# A nanobody at the helical face of RelE

We began with a nanobody set against the bacterial addiction module toxin RelE. Every structure and binding outcome here came from computation, and none from measurement.

The target: MTMLSASPSIKPVVWIGSTKADLRNFPEEVKDSIGFALYVAQQGGKHADAKPLRGFGSAGVLEIVEDHDGDTYRAVYTVRLAGRVYVLHAFQKKSKTGIETPKAEINLIKSRLKRAEEEHAAWLERRKGTKEHG

The starting nanobody: EVQLVESGGGLVQPGGSLRLSCAASGFNFSYAVMSWVRQAPGKGLEWVATILYNPDDTDYVDSVKGRFTISRDNAKKSLYLQMNSLRAEDTAVYYCARRLYFEEDPNYRGQGTLVTVSS

Predicted complex (target, then binder):
């Protein structure tokens, strides 16, 4: 049951790979902020602090950056795959790297975006099959 | 330090009403998903109601729908539960609870306030 079972339908969140487990390790305040951002995305909106992730061509891959006790935490998700919010990565920037996302994190995001696109296509096919049988 | 302090419990007759309050501190209340949970004597915890960031986004366990109303006041960092048409089975310790949006189980709970519904 979602927290909004009595409300209008909302987009489900889909956690790619280890993203939910990774997010669980963040400070409580950071997790609260990211939770609110996901809530807004599920409602079809965009959190004011969510920004397009540089290097991901067509918009729709967004990043939330939260500073906490001198550390920086990032959550990356997409809203361009209609009907769902896919969480692609959650990580801490431990070293001072400025505003750029390290190459290793970018490569993981690219890989997980491809996985999200494949999962989405499969989900759409299952919906077609269900409607065709019903 | 996260603190949740419940108040407003007491003894009430069946059909009566009570309003529970929860004072919160030590965290950003506006970014918290808040719930009421209860524990009847000798029973496990039962989720009662949840309220999200938009105060209109609420949900309730079936047994209290239409009788209980959860609300919040972000300026006062307070959570409320208006309980109407109380029944004997509503007798429990009621806990204010804070949870993460993407987790079902609360990560913080207060000490509770006792509600007894008896003739």
């Amino acid at each position: 049951m979602t927290m909004l079972s009595a409300s209008p339908s909302i987009k489900p969140v889909v956690w790619i790979g280890s993203t939910k487990a990774d997010l669980r390790n963040f400070p409580e305040e950071v997790k609260d902020s990211i939770g609110f951002a996901l809530y807004v995305a599920q409602q079809g909106g965009k959190h004011a602090d969510a920004k397009p992730l540089r290097g991901f061509g067509s918009a729709g891959v967004l990043e939330i950056v939260e500073d906490h006790d001198g550390d920086t935490y990032r959550a990356v998700y997409t809203v361009r795959l209609a009907g769902r919010v896919y969480v692609l990565h959650a990580f801490q920037k431990k070293s001072k790297t400025g505003i750029e996302t390290p190459k290793a994190e970018i490569n993981l995001i690219k890989s997980r975006l491809k996985r999200a696109e494949e999962e989405h296509a499969a989900w759409l096919e299952r919906r077609k099959g269900t409607k065709e049988h019903g | 330090e996260v603190q949740l302090v419940e108040s407003g419990g007491g003894l009430v007759q069946p059909g009566g009403s009570l309003r529970l309050s929860c004072a919160a501190s030590g965290f950003n209340f506006s970014y918290a998903v808040m719930s009421w949970v209860r524990q009847a004597p000798g029973k496990g915890l039962e989720w009662v109601a949840t309220i999200l960031y938009n105060p209109d986004d609420t949900d309730y366990v079936d047994s209290v729908k239409g009788r209980f109303t959860i609300s919040r006041d972000n300026a006062k960092k307070s959570l409320y539960l208006q309980m109407n048409s109380l029944r004997a089975e509503d007798t429990a310790v009621y806990y204010c609870a804070r949870r993460l949006y993407f987790e079902e189980d609360p990560n913080y709970r207060g000490q509770g306030t006792l509600v007894t519904v008896s003739s």

Numbering runs sequentially along each chain, with no antibody scheme. The nanobody lay across a mostly helical surface. From CDR1, Y31 rested on target D32, S33 and F36, while L52, Y53 and D57 of CDR2 gathered around target Y39. In CDR3, R98 formed salt bridges with target E28 and D32, L100 leaned on target K31, and E103 paired with target R24. Binder Y101 covered target G35, L38, Y39 and Q42, and binder F102 reached target W15, L23, K31 and G35.

## The CDR2 rim and CDR3 around target K31

We start with D59T. Once this mutation was made, the predicted interaction stayed about as it was. Binder D59, in CDR2, had only grazed target T2, and threonine found no lasting partner, so the charge here probably mattered little. The starting design remained the parent, meaning the best design so far, on which the next was built.

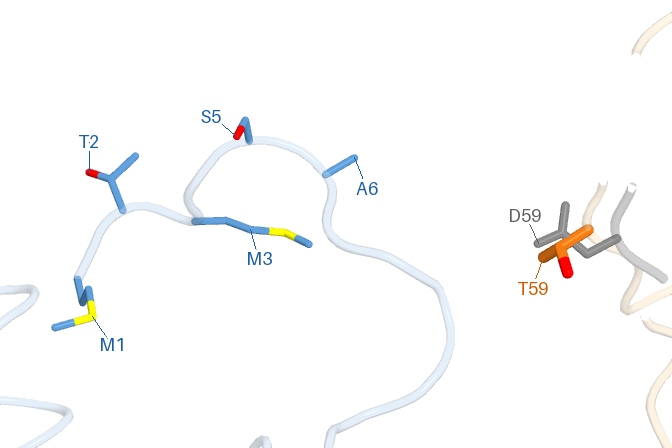
D59T near target M1, T2 and M3, with the old side chain in gray, the new one in orange and target residues in blue. Dashes in these pictures mark polar contacts in a single prediction; only those that persist from model to model count as bonds in the text.

Next, the binder was altered by L100F, and its predicted grip tightened. Leucine had touched target K31, whereas phenylalanine spread across E28, K31 and D32. Charged side chains have hydrocarbon stems, and a broad ring plausibly covered them better. Binder E103 also gained a salt bridge to target K31, while binder N107 lost its hydrogen bond to target E28. This became the parent.

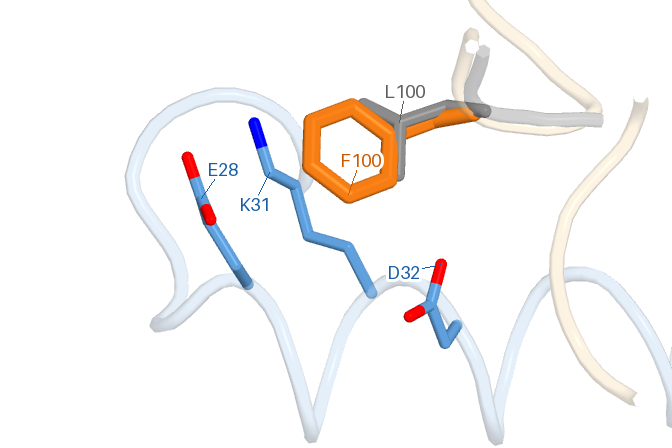
L100F beside target E28, K31 and D32.

In the F100A/N107D design, predicted recognition was far poorer. Alanine kept only the contact with target K31. Binder D107 brought a negative charge close to target E28, and binder Y108 lost its hydrogen bond to that glutamate. Lost packing and repulsion were both plausible causes, and we cannot separate them. The parent stayed.

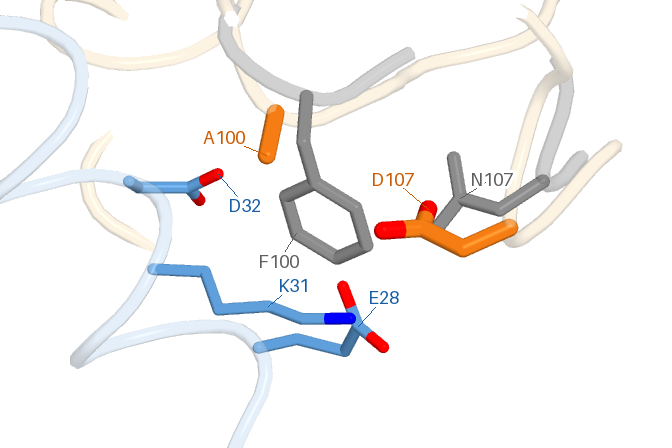
F100A/N107D with target E28, K31 and D32.

## Aromatic contacts from target E28 to Y39

Once Y31K/Y53F was made, the modelled interaction was severely undermined. Binder Y31 had lain against target D32, S33 and F36, and binder Y53 against F36 and Y39. The new design could not be placed reliably, leaving no contacts to read. Trading a ring for a charge at 31, removing the hydroxyl at 53, or both could have been responsible.

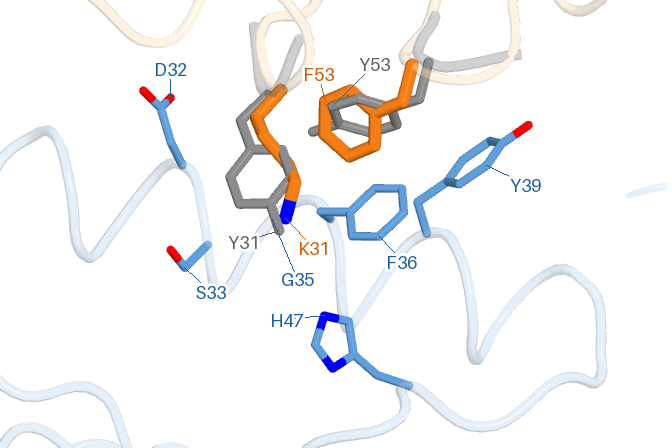
Y31K/Y53F laid onto the parent's pose, near target D32, S33, F36 and Y39.

The parent was then altered by Y31H/Y108H, which left its predicted grip much the same. Binder H31 gave up target S33 but still met D32 and F36. Binder H108 kept the hydrogen bond to target E28 without the packing, and framework W47 picked up target M3. Smaller polar rings apparently preserved the essentials, but the mutations were not carried forward.

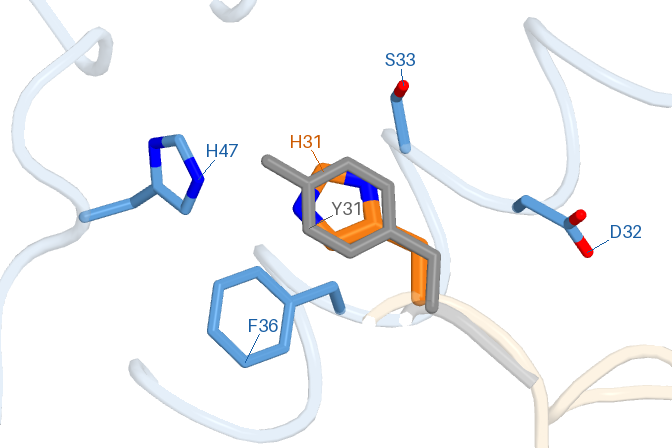
Y31H among target D32, S33, F36 and H47.

In the F100K design, computed recognition was far poorer. You might expect lysine to suit target E28 and D32, but the ring it replaced had also rested on the positive K31. No dependable pose emerged. The likely lesson is that this spot favored a nonpolar surface over an added charge.

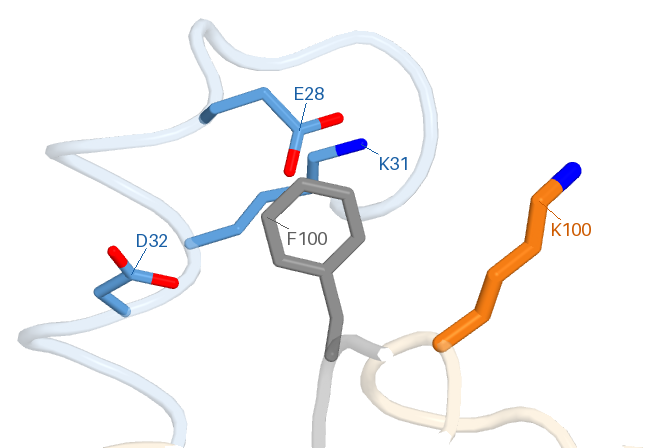
F100K beside target E28, K31 and D32.

Once Y53Q/F100A was made, the predicted interaction was greatly weakened. The design lacked both the ring on target F36 and Y39 and the ring on target E28, K31 and D32, and its placement was uncertain. Alanine at 100 had now appeared in two large losses, which cast suspicion on it, though neither design isolated it.

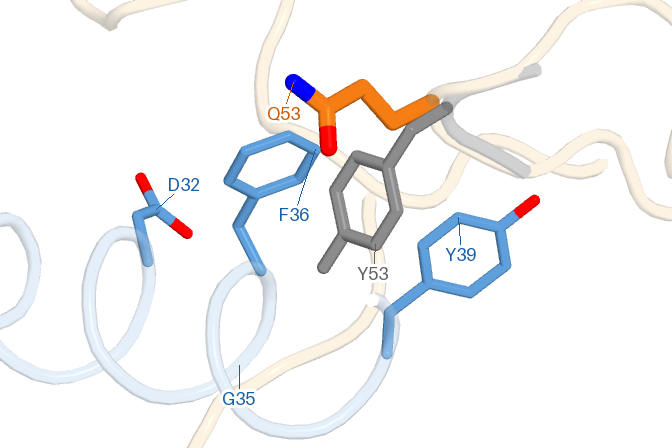
Y53Q laid onto the parent's pose, with target G35, F36 and Y39.

The binder was next altered by Y53L/F100D/Y101E/F102L, and its modelled grip loosened sharply. Besides the rings at 53 and 100, this removed Y101, with its hydrogen bond to target Q42, and F102, which had nestled against target W15 and L23. No trustworthy arrangement was found. Stripping aromatic surface while adding acids near an acidic patch probably hurt, but no single mutation can take the blame.

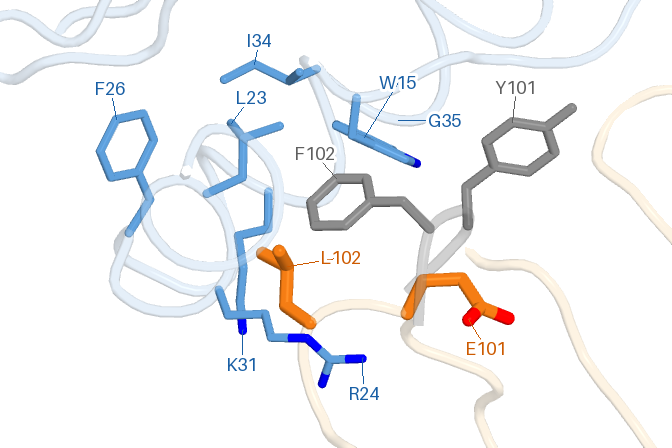
Y101E/F102L laid onto the parent's pose, near target W15, L23, K31 and G35.

In the Y31M/L52V/E103W/N107R design, predicted recognition was much poorer. In the parent, Y31 had met target F36, L52 had met target Y39, E103 had formed a salt bridge with target K31, and N107 had brushed target E28. Tryptophan cannot keep that ion pair, and valine has less reach than leucine, but without a reliable pose these were only candidate explanations.

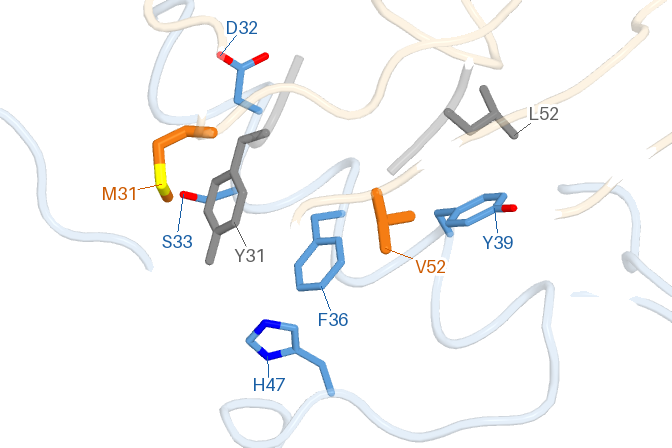
Y31M/L52V with target D32, S33, F36 and Y39.

## CDR1 and CDR2 around target D32 and F36

Our parent still carried only L100F. Once N28D/Y53W was made, the computed interaction was weakened. Binder W53 kept target F36 and Y39 and added G35, and binder N107 regained its hydrogen bond to target E28. Binder residue 28, however, lost its faint touch on target D32. An acid may have been unwelcome there, or tryptophan too bulky; the contacts did not settle it.

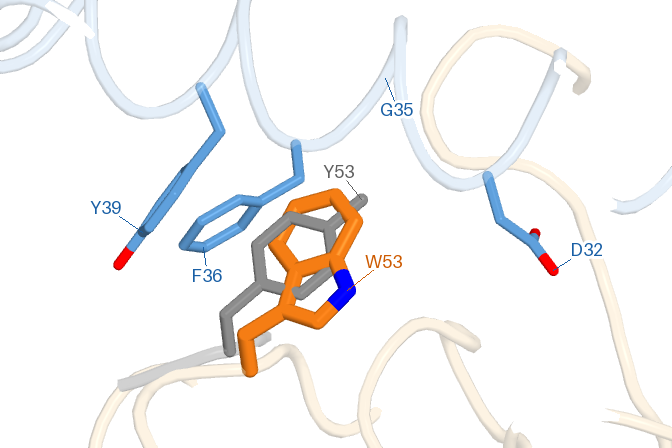
Y53W against target G35, F36 and Y39.

The binder was altered by F27H/Y53Q, and its predicted grip tightened. Binder F27 had made no steady contact, but histidine reached target E29. Binder Q53 kept target F36 and released Y39. The pose shifted, and binder N28 now hydrogen-bonded to target D32 and the backbone of E29, while binder Y101 lost target Q42 and binder F102 lost target G35. Closer engagement of CDR1 seemingly outweighed those losses. The pair shared the credit, and this became the parent.

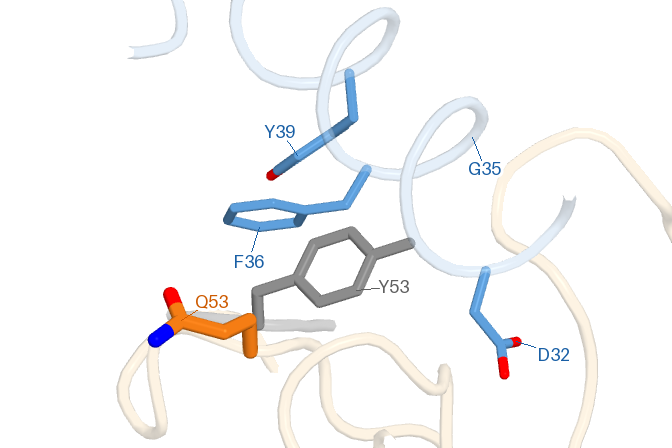
Y53Q near target D32, F36 and Y39.

In the N28A design, modelled recognition was poorer. Alanine gave up the hydrogen bonds to target E29 and D32 and only skimmed D32. A new hydrogen bond from binder H27 to target D32 did not make up the difference. Because this mutation came alone, it suggested that the asparagine's amide was doing useful work, and N28 stayed.

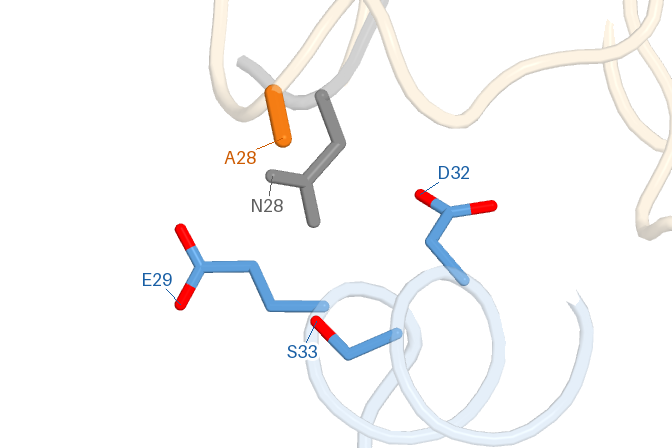
N28A beside target E29, D32 and S33.

Once S30R/A32S/S35Q/F100L was made, the predicted interaction was strengthened. Binder positions 30 and 35 had no steady target contact before or after, and binder S32 just reached target D32. Leucine, back at 100, held target K31 and D32 but let go of E28. The pose moved again: binder V2 met target E28, binder H27 switched from target E29 to D32, and binder N28 traded its earlier hydrogen bonds for packing on E29.

Recall that phenylalanine had beaten leucine in the starting background. The CDR1 mutations may have changed that preference or simply outweighed it; the contacts did not clearly explain the gain. All four mutations passed into the new parent.

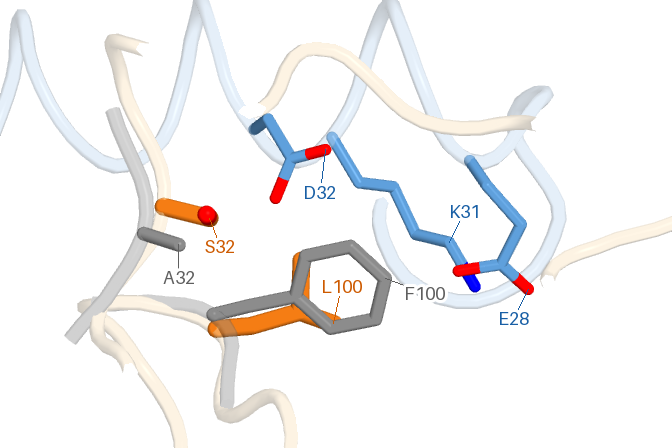
F100L/A32S with target E28, K31 and D32.

That parent was altered by Q53I, and its computed grip loosened greatly. Isoleucine kept target F36 and added Y39. As the pose shifted, binder Y101 regained target Q42 but left F36, and the backbone of binder F102 hydrogen-bonded to target K20. Those added contacts do not explain the loss. Perhaps isoleucine drew the nanobody toward its earlier seating, which no longer suited the remodelled CDR1. Q53 stayed.

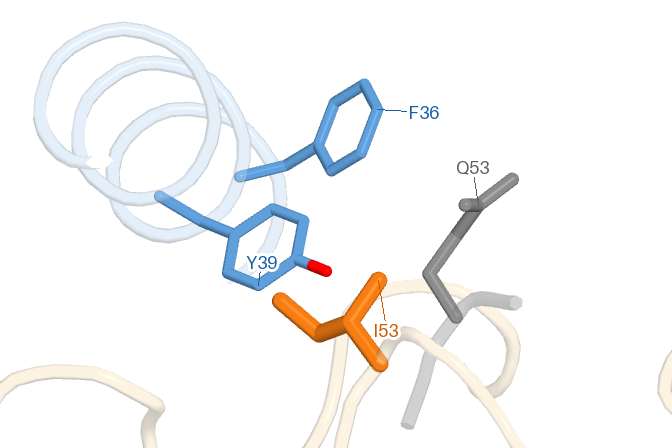
Q53I against target F36 and Y39.

In the S32T design, predicted recognition was poorer. Binder S32 had scarcely met target D32, whereas threonine pressed against it. The extra methyl group may have crowded an aspartate already surrounded by other binder residues. Serine was retained.

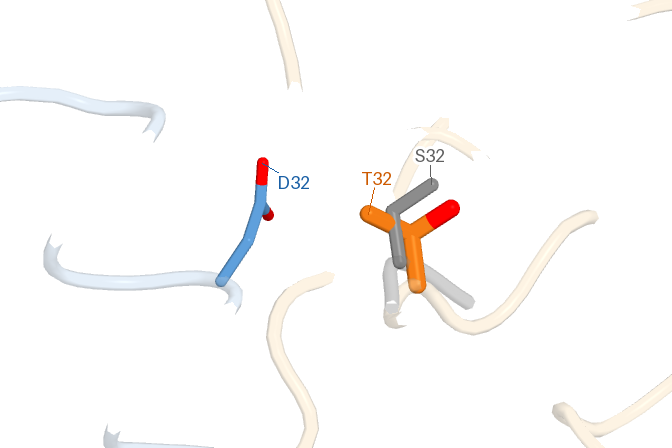
Binder S32T beside target D32.

## The interface as a whole

The best design was therefore the one produced by S30R/A32S/S35Q/F100L. With position 100 back at leucine, it differed from the start by F27H/S30R/A32S/S35Q/Y53Q. It was predicted to bind far better than the start, with a confidently modelled interface.

Its sequence: EVQLVESGGGLVQPGGSLRLSCAASGHNFRYSVMQWVRQAPGKGLEWVATILQNPDDTDYVDSVKGRFTISRDNAKKSLYLQMNSLRAEDTAVYYCARRLYFEEDPNYRGQGTLVTVSS

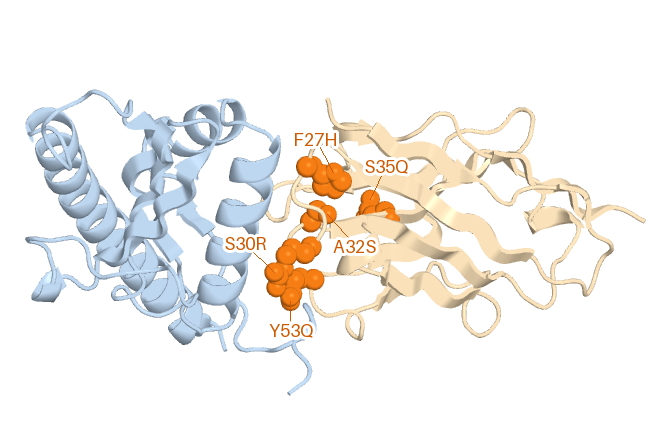
The final complex, with the target in pale blue, the binder in pale orange and side chains that differ from the start as orange spheres.

So what did this target want? Around target E28, E29 and D32, the predictions favored polar partners. In the best design, binder R98 supplied salt bridges, Y108 hydrogen-bonded to target E28, and H27 lay against target D32. Binder N28 hydrogen-bonded to target S33 and, through its backbone, to D32. Further along, binder E103 paired with target K20 and R24.

The favored designs also kept rings at binder 31, 101 and 102, covering target F36, Y39, W15 and L23, with binder L52 beside Y39, although these positions were only changed in combinations. At binder 100, the predictions favored a substantial hydrophobic side chain, leucine or phenylalanine. In the final setting they preferred glutamine to isoleucine at 53, and serine to threonine at 32.

They argued against lysine at 100, against removing the amide at 28 and, less cleanly, against alanine at 100 or new acids near target E28 and D32. Extra contact alone was a poor guide to predicted binding, since a mutation could add packing locally while reseating the whole nanobody.